Target, the Pseudomonas virus tail fibre assembly protein (lambda gpK), possibly a single domain of it: MNVFAEVGGNQQQIGGDCPEGWIVMTDARPDGEDTLDYVARSDGTWVIDSRIIRERSVRVEIDWQAAEMALIADQLIAIEDDDPSALPGTDRQWRDYRTKVRAWKDGAEHYPDSAFRPVQPG

Starting antibody Fv: VH: QVQLQESGPGLVKPSQTLSLTCTVSAYSISSGPGWNWIRQHPGKGLEWIGYIVLNGKTFYNPSLKSRVTISRDTSKNQFSLKLSSVTAADTAVYYCARRGPLLPLDSWGQGTTLTVSS VL: DIQMTQSPSSLSASVGDRVTITCRASQNIDYAVAWYQQKPGKVPKPLIYSASFLQSGVPSRFSGSGSGTDFTLTISSLQPEDVATYFCHQDYDPKQTFGAGTKLELK

Modelled complex:
Amino acid sequence: MNVFAEVGGNQQQIGGDCPEGWIVMTDARPDGEDTLDYVARSDGTWVIDSRIIRERSVRVEIDWQAAEMALIADQLIAIEDDDPSALPGTDRQWRDYRTKVRAWKDGAEHYPDSAFRPVQPG
Amino acid sequence: QVQLQESGPGLVKPSQTLSLTCTVSAYSISSGPGWNWIRQHPGKGLEWIGYIVLNGKTFYNPSLKSRVTISRDTSKNQFSLKLSSVTAADTAVYYCARRGPLLPLDSWGQGTTLTVSS
Amino acid sequence: DIQMTQSPSSLSASVGDRVTITCRASQNIDYAVAWYQQKPGKVPKPLIYSASFLQSGVPSRFSGSGSGTDFTLTISSLQPEDVATYFCHQDYDPKQTFGAGTKLELK
Repeated sequence: MNVFAEVGGNQQQIGGDCPEGWIVMTDARPDGEDTLDYVARSDGTWVIDSRIIRERSVRVEIDWQAAEMALIADQLIAIEDDDPSALPGTDRQWRDYRTKVRAWKDGAEHYPDSAFRPVQPG
Repeated sequence: QVQLQESGPGLVKPSQTLSLTCTVSAYSISSGPGWNWIRQHPGKGLEWIGYIVLNGKTFYNPSLKSRVTISRDTSKNQFSLKLSSVTAADTAVYYCARRGPLLPLDSWGQGTTLTVSS
Repeated sequence: DIQMTQSPSSLSASVGDRVTITCRASQNIDYAVAWYQQKPGKVPKPLIYSASFLQSGVPSRFSGSGSGTDFTLTISSLQPEDVATYFCHQDYDPKQTFGAGTKLELK
């Protein structure tokens, strides 16, 4: 069974004649949840693309940041109201956290690795 | 968990061909994207020698290409390095390593020392 | 061929210091940089992949940054066990290359 792909692409063709400008791959693109993250390299191998990893991770972190900024806004109101359901931490600590979450973007240390997100007070 | 182990003669005379074998266990060499040889001269940095991908295609460091052959034996789950016309300058620790889907060198062997001496 | 110019070749620092090591690629290689640590007498081990992602089990004081041609490895607060030689590596091209290495020592 021959597998063909274009270098830098995710799409594969199984069988038939090699499309113009495509190459013979060493194997089919890996299956699984991350199958669309693989690209063909000029050596005929499938590898997870550094650019795709980063772009997907950035999107996840943007979504997390938006949700977390909303949570912080609600928490700061709860603290001001002396709401007994407020999460642990002082107004100052939550405001400092907000600054860190707002700065959690391209250029921040470890960004976009979710393991290194700013950590809530308390 | 994949394990790699280099083996070879330890000592080779100048002008001979060095032959090293990497034995892979707990993982099929037919499953990985590729299989590398790297070396390190005494007190020096790392030098990539080349690698072989699943269909047998090879890629070599241009400075070594004329003397290097990398091959595989899938029935023994091994891949090998031959380096011809060795000199004292080829004295080094030789490592084999797996190309992973994310990391280009995700699993390394322990290394084997090869000395070229008259 | 892609060359990786690593600097400095060696450096000495004290425990607690921030340490930065750089690599410059001879062409745009996007994020295709990995960093490896080699302690004396040991095999190299991966630290960072895709320029900025920390390998599992690596202490958080290590970080990577950069894209295109300029890349850095940073140790935010040097520890005694970080004495090692550090190598950058590119796999953008099937013909892979290492930087020359940076030997890190304690003062």

The site spanned strands, loops and a helix. The heavy chain lay against target T26, Y38 and the stretch from R41 to I48. The light chain mainly met the helix from target S50 to S57 and the loop from E109 to F116. Residues are numbered sequentially along each chain, not by an antibody scheme. All structures and outcomes here are model predictions, and none was measured.

## Trial 1: heavy 57

Heavy K57->L reduced predicted binding. This CDR-H2 lysine only grazed target S42 and D43, and the variant could not be placed reliably. A positive side chain may suit the acidic D43 better than leucine does.

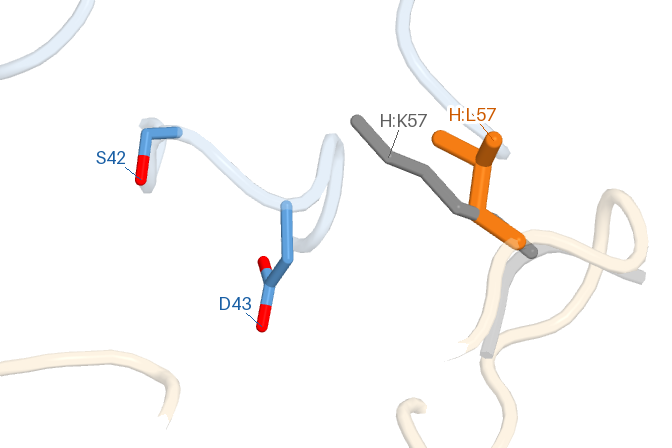
Heavy K57->L beside target S42 and D43, with the old side chain gray, the new one orange and target residues blue. Here and below, any dashes link polar atoms that lie close in one sampled model; the description keeps to bonds found in a majority of the models.

## Trial 2: heavy 101 and 102

With heavy P101->G and L102->K, predicted affinity fell. Both CDR-H3 residues had rested on target I48, with P101 also touching Y38 and hydrogen bonding to I48 backbone to backbone. No dependable pose emerged. Glycine may have loosened the loop, though neither swap was tested alone.

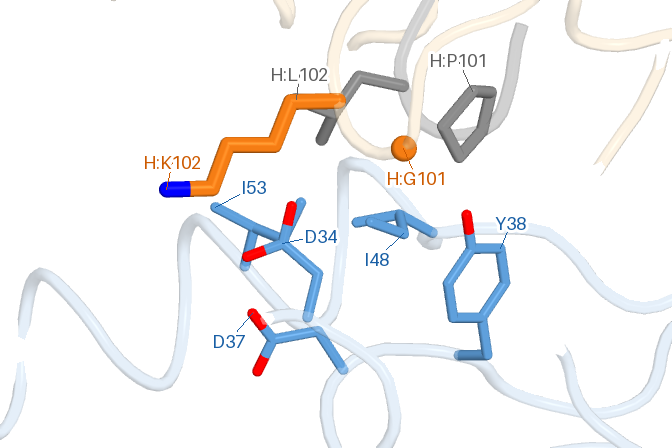
Heavy P101->G and L102->K near target D34, Y38 and I48.

## Trial 3: heavy 59, light 31 and 50

Heavy F59->K, light Y31->D and light S50->T together greatly reduced predicted binding. Heavy F59 had lain against target D43, light Y31 had packed and hydrogen bonded with target R54, and light S50 had done both with target S50. The variant's placement was too uncertain to show which change mattered.

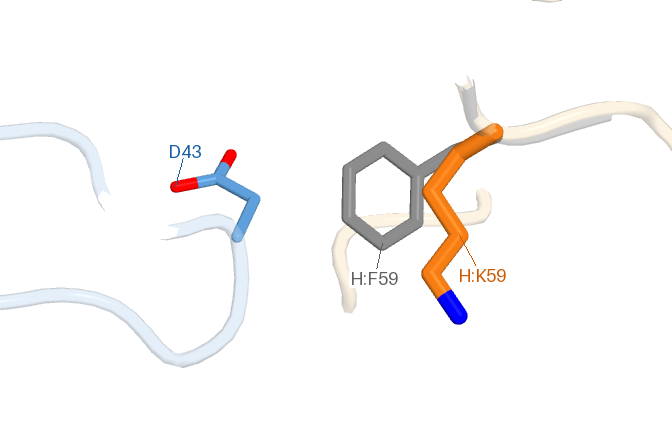
Heavy F59->K by target D43, overlaid on the earlier pose.

## Trial 4: heavy 99

Predicted affinity fell with heavy R99->K. The CDR-H3 arginine lay against target V47, close to the like-charged R41. Lysine kept the charge with a smaller head group, but gave no reliable pose to explain the loss.

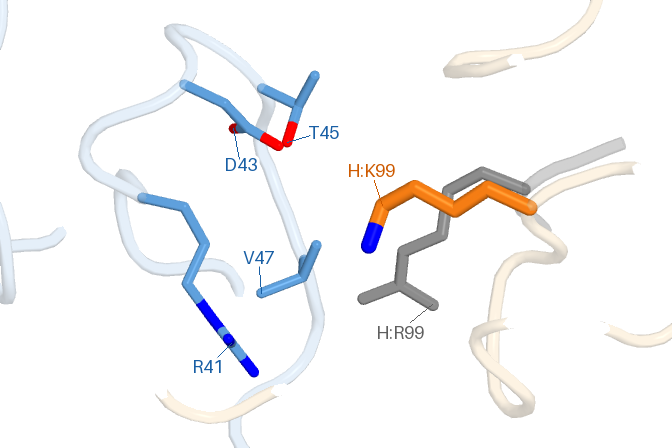
Heavy R99->K among target R41, D43, T45 and V47.

## Trial 5: light 31

Light Y31->F sharply lowered predicted affinity. Phenylalanine lacks the hydroxyl with which this CDR-L1 tyrosine could hydrogen bond to target R54. That bond may have mattered in this design, although the variant's own contacts were unresolved.

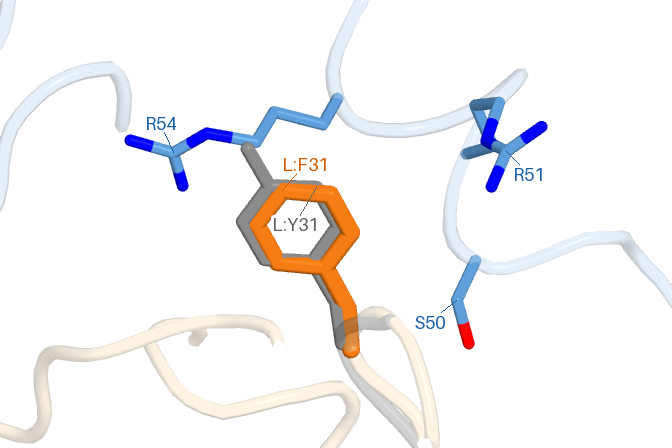
Light Y31->F by target S50, R51 and R54, overlaid on the earlier pose.

## Trial 6: heavy 33 and light 31

Pairing heavy P33->L with light Y31->T left predicted binding much reduced. The CDR-H1 proline had sat on target T45, and threonine is probably too short to replace the tyrosine against target R54. The model settled on no pose, and either swap could have contributed.

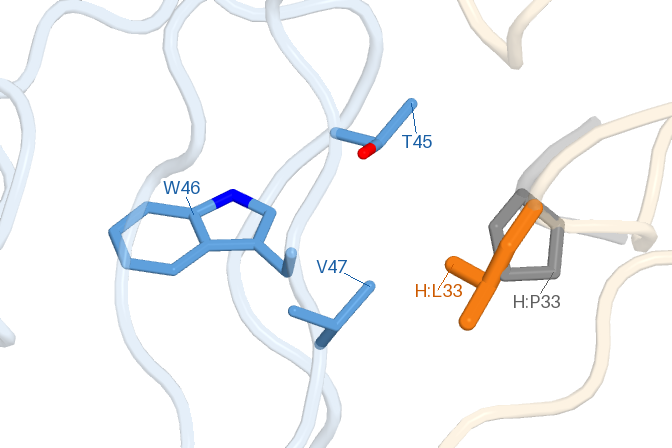
Heavy P33->L by target T45, W46 and V47, overlaid on the earlier pose.

## Trial 7: heavy 99 and 101, light 91

Heavy R99->W, heavy P101->Y and light D91->W brought a steep fall in predicted affinity. The original residues had met target V47, Y38 and I48, with light D91 in CDR-L3 making a backbone hydrogen bond to target R41. The aromatic rings may have crowded this surface, but no trustworthy pose confirmed that.

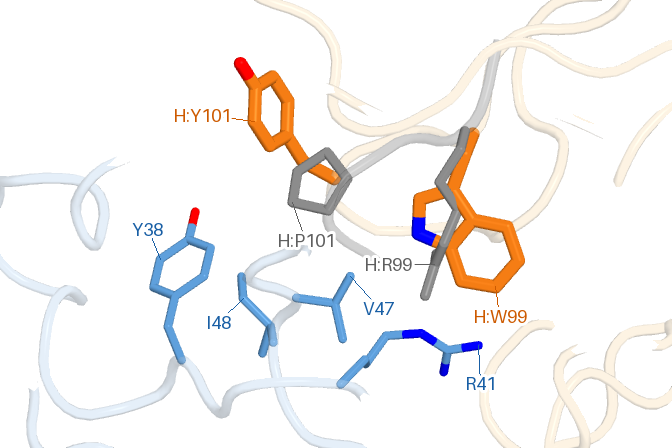
Heavy P101->Y and R99->W by target Y38, R41, V47 and I48, overlaid on the earlier pose.

## Trial 8: heavy 53 and light 91

Predicted binding was greatly reduced by heavy V53->M with light D91->L. The valine had nestled against target T26, D43 and T45, where methionine may be too long. Leucine also removed a negative charge near target R41. Both explanations are tentative, since the variant had no clear placement.

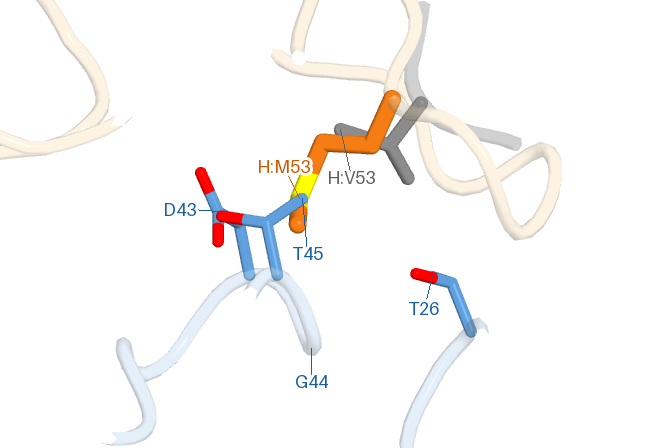
Heavy V53->M by target T26, D43 and T45, overlaid on the earlier pose.

## Trial 9: heavy 101 and 102, light 32

Heavy P101->K, heavy L102->K and light A32->T improved predicted binding, and this design became the current lead. Both lysines packed against target I48, as their long hydrocarbon stems allow, although the backbone bond from heavy 101 was no longer seen. Light T32, like the alanine, only brushed target S50. Light Y31 gained contact with target R51, while light S63 lost its hydrogen bond to target E109.

Positive charge may suit the acidic target residues near CDR-H3, but no swap can be credited alone. L102->K had also appeared in trial 2, with a different partner and the opposite result.

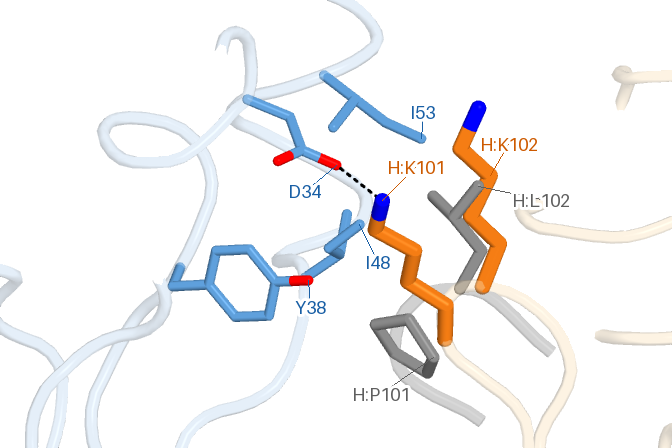
Heavy P101->K and L102->K near target D34, Y38 and I48.

## Trial 10: light 31

Light Y31->K made predicted affinity fall far below that of the current lead. The ring had lain across target S50, R51 and R54. Lysine would plausibly be repelled by those arginines, though the model could not position the variant with confidence.

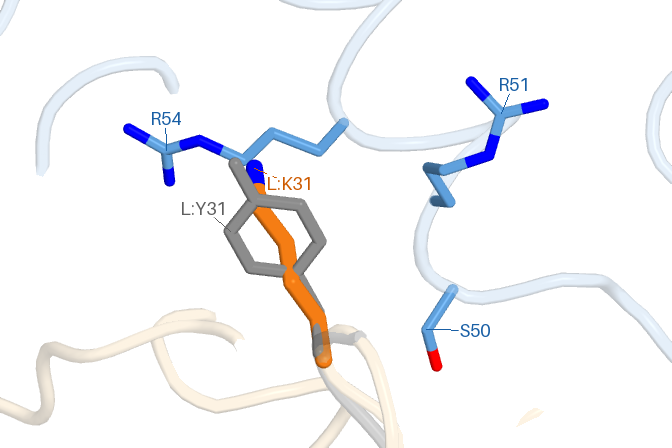
Light Y31->K by target S50, R51 and R54, overlaid on the earlier pose.

## Trial 11: heavy 51

Heavy Y51->I greatly reduced predicted binding. This CDR-H2 tyrosine hydrogen bonded to target D43, and isoleucine has neither its reach nor its hydroxyl. No reliable pose remained, so the importance of that bond is an inference.

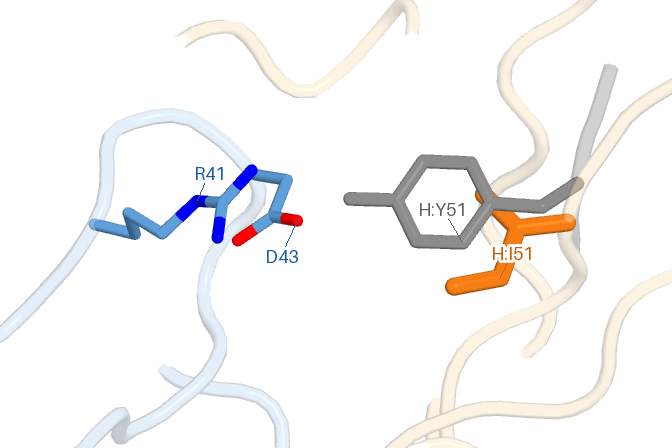
Heavy Y51->I near target R41 and D43.

## Trial 12: light 31

Light Y31->F, applied to the current lead, left predicted binding essentially unchanged and was not kept. Phenylalanine stayed against target S50 and R54 but lost R51. Unlike in trial 5, the tyrosine being replaced made no hydrogen bond to R54, which may explain why its hydroxyl was now dispensable.

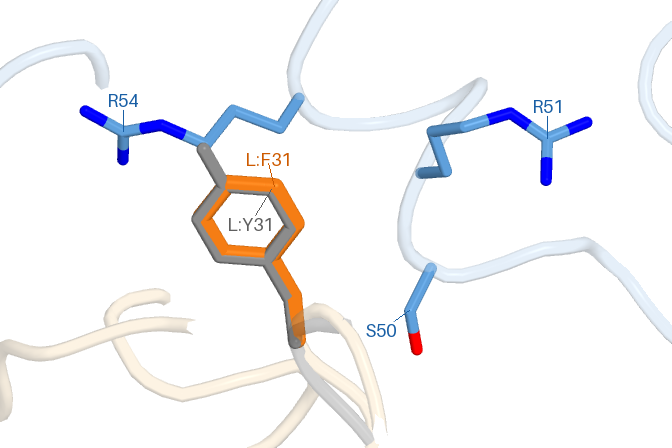
Light Y31->F beside target S50, R51 and R54.

## Trial 13: heavy 99

Predicted affinity held about level with heavy R99->D, so the current lead stayed. Aspartate made no lasting target contact, giving up arginine's packing on V47 and, in this design, a salt bridge with D43, but also its unfavorable closeness to R41.

Heavy Y51 gained a hydrogen bond to target R41, and light Y31 a backbone one to target S50. However, light D30 approached the like-charged target D49, heavy K102 left target I48, and light S50 left target S50. Gains and losses may have cancelled.

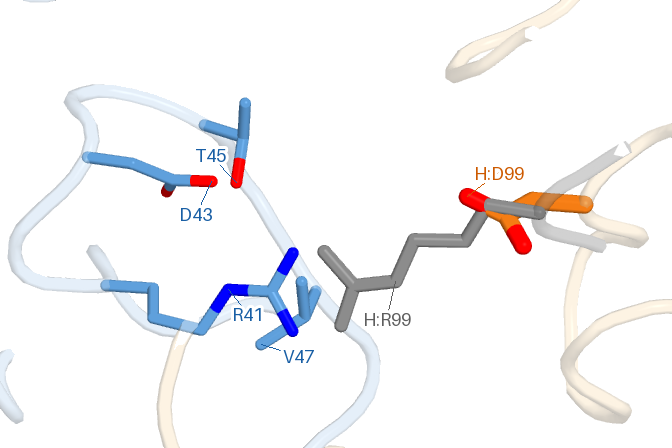
Heavy R99->D among target R41, D43, T45 and V47.

## Trial 14: heavy 54

Predicted affinity rose with heavy L54->G, which was carried forward. The leucine had scarcely reached target T26, and glycine made no steady contact. Elsewhere, heavy P33 gained packing on target V47, heavy Y51 on target D43 and light F53 on target R54, while light D91 lost a salt bridge with target R41. Glycine's backbone freedom may have let CDR-H2 settle more comfortably.

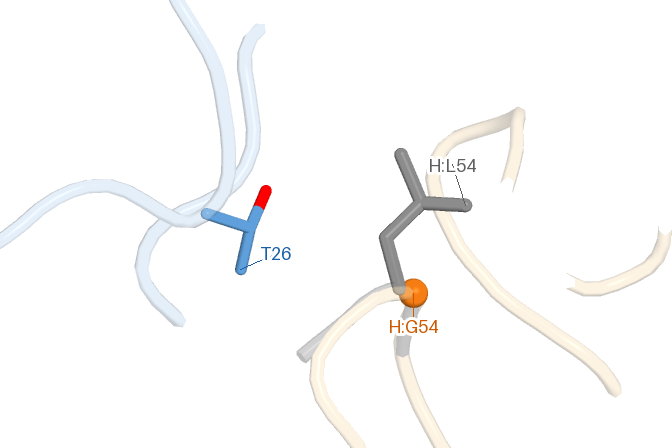
Heavy L54->G near target T26.

## Trial 15: heavy 99, light 53 and 93

Combining heavy R99->P, light F53->H and light D93->G sharply reduced predicted binding. Proline lost the contact with target V47. Light F53 in CDR-L2 had spanned target R54, S57, P112 and D113, whereas histidine just skimmed I53 and S57. Light 93 remained marginal to target R41.

Heavy P33's packing and light S50's hydrogen bond also disappeared, despite new contacts with target D27, R41 and H110. Losing the phenyl ring's broad contact is a plausible cause, but it was not isolated.

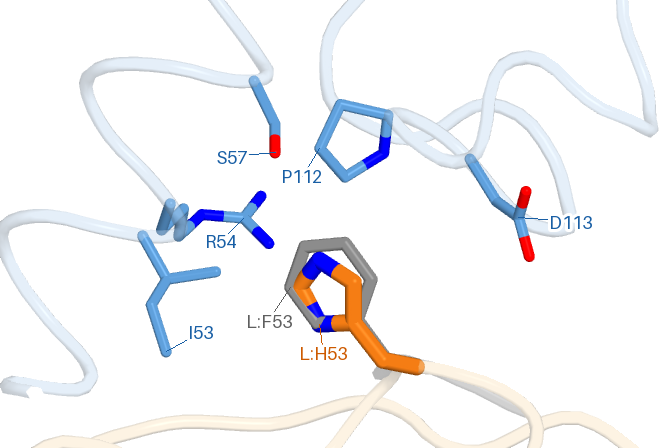
Light F53->H among target I53, R54, S57, P112 and D113.

## Trial 16: heavy 33 and 53

Heavy P33->D with V53->T improved predicted binding and gave a new current lead. Aspartate only grazed target T45, where proline had packed on T45 and V47. Threonine, valine's polar counterpart in shape, kept target D43 and T45 but left T26.

New hydrogen bonds joined the heavy G32 backbone to target D27, heavy N55 to target T26, and heavy K57 to the target S42 backbone. These may have outweighed the packing lost by heavy K101 on target I48 and light F53 on target R54. The swaps' separate contributions are unknown.

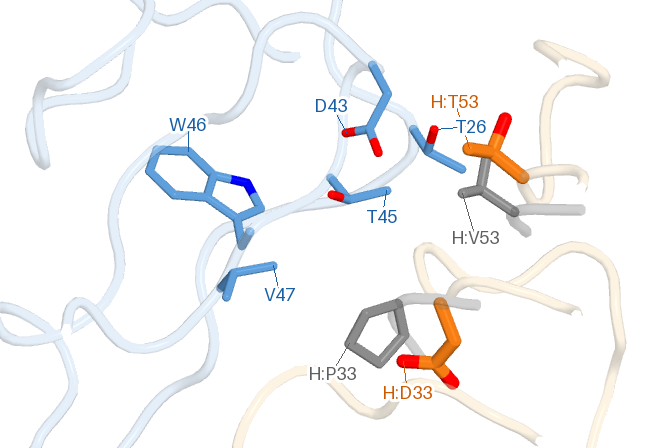
Heavy V53->T and P33->D near target T26, D43, T45 and V47.

## Trial 17: heavy 34

Heavy G34->A left predicted binding about the same and was not adopted. Neither residue steadily touched the target, so CDR-H1 apparently tolerated the extra methyl group without gaining from it.

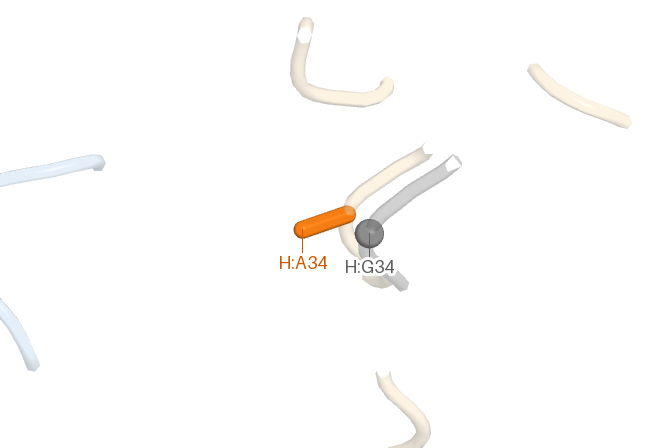
Heavy G34->A, with no target residue close enough to draw.

## The resulting design

The best design came from trial 16: VH: QVQLQESGPGLVKPSQTLSLTCTVSAYSISSGDGWNWIRQHPGKGLEWIGYITGNGKTFYNPSLKSRVTISRDTSKNQFSLKLSSVTAADTAVYYCARRGKKLPLDSWGQGTTLTVSS VL: DIQMTQSPSSLSASVGDRVTITCRASQNIDYTVAWYQQKPGKVPKPLIYSASFLQSGVPSRFSGSGSGTDFTLTISSLQPEDVATYFCHQDYDPKQTFGAGTKLELK

It carried heavy P33->D, V53->T, L54->G, P101->K and L102->K, plus light A32->T. Its predicted binding was greatly improved over the start, with moderate confidence in the modelled interface. In the final model, heavy K101 formed a salt bridge with target D27, lay against P30, Y38 and W46, and bonded backbone to backbone with I48. Heavy K102 paired with target D34 and packed on I48.

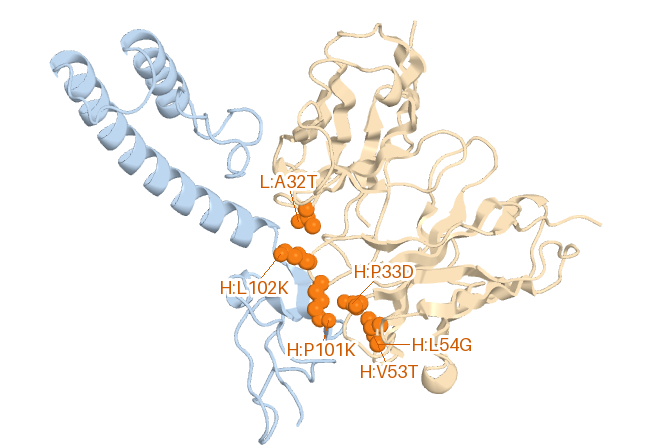
The final complex, with the target pale blue, the binder pale orange and side chains differing from the start as orange spheres.

## What this target wants

On the heavy chain, the predictions favored lysines at 101 and 102, whose stems can cover the target around Y38 and I48 while their tips reach D27 and D34. Around target D43, they favored tyrosine at heavy 51, lysine at 57, compact threonine at 53 and glycine at 54. Heavy N55 bonded to target T26, and F59 packed on target D43. Heavy R99 was retained, though aspartate did about as well in one background.

On the light chain, they favored an aromatic ring at 31 against target S50 and R54, with tyrosine the safer choice. Light F53 bridged the target's helix and P112 loop, while light S50 and S52 hydrogen bonded to the helix. Light L54, S60 and S63 met the target between E109 and F116, and light D91 bonded to target R41.

The predictions argued against lysine at light 31, isoleucine at heavy 51, leucine at heavy 57 and lysine at heavy 99. More tentatively, because they came only in combinations, they disfavored bulky aromatics in CDR-H3, hydrophobic replacements for light D91 and histidine at light 53.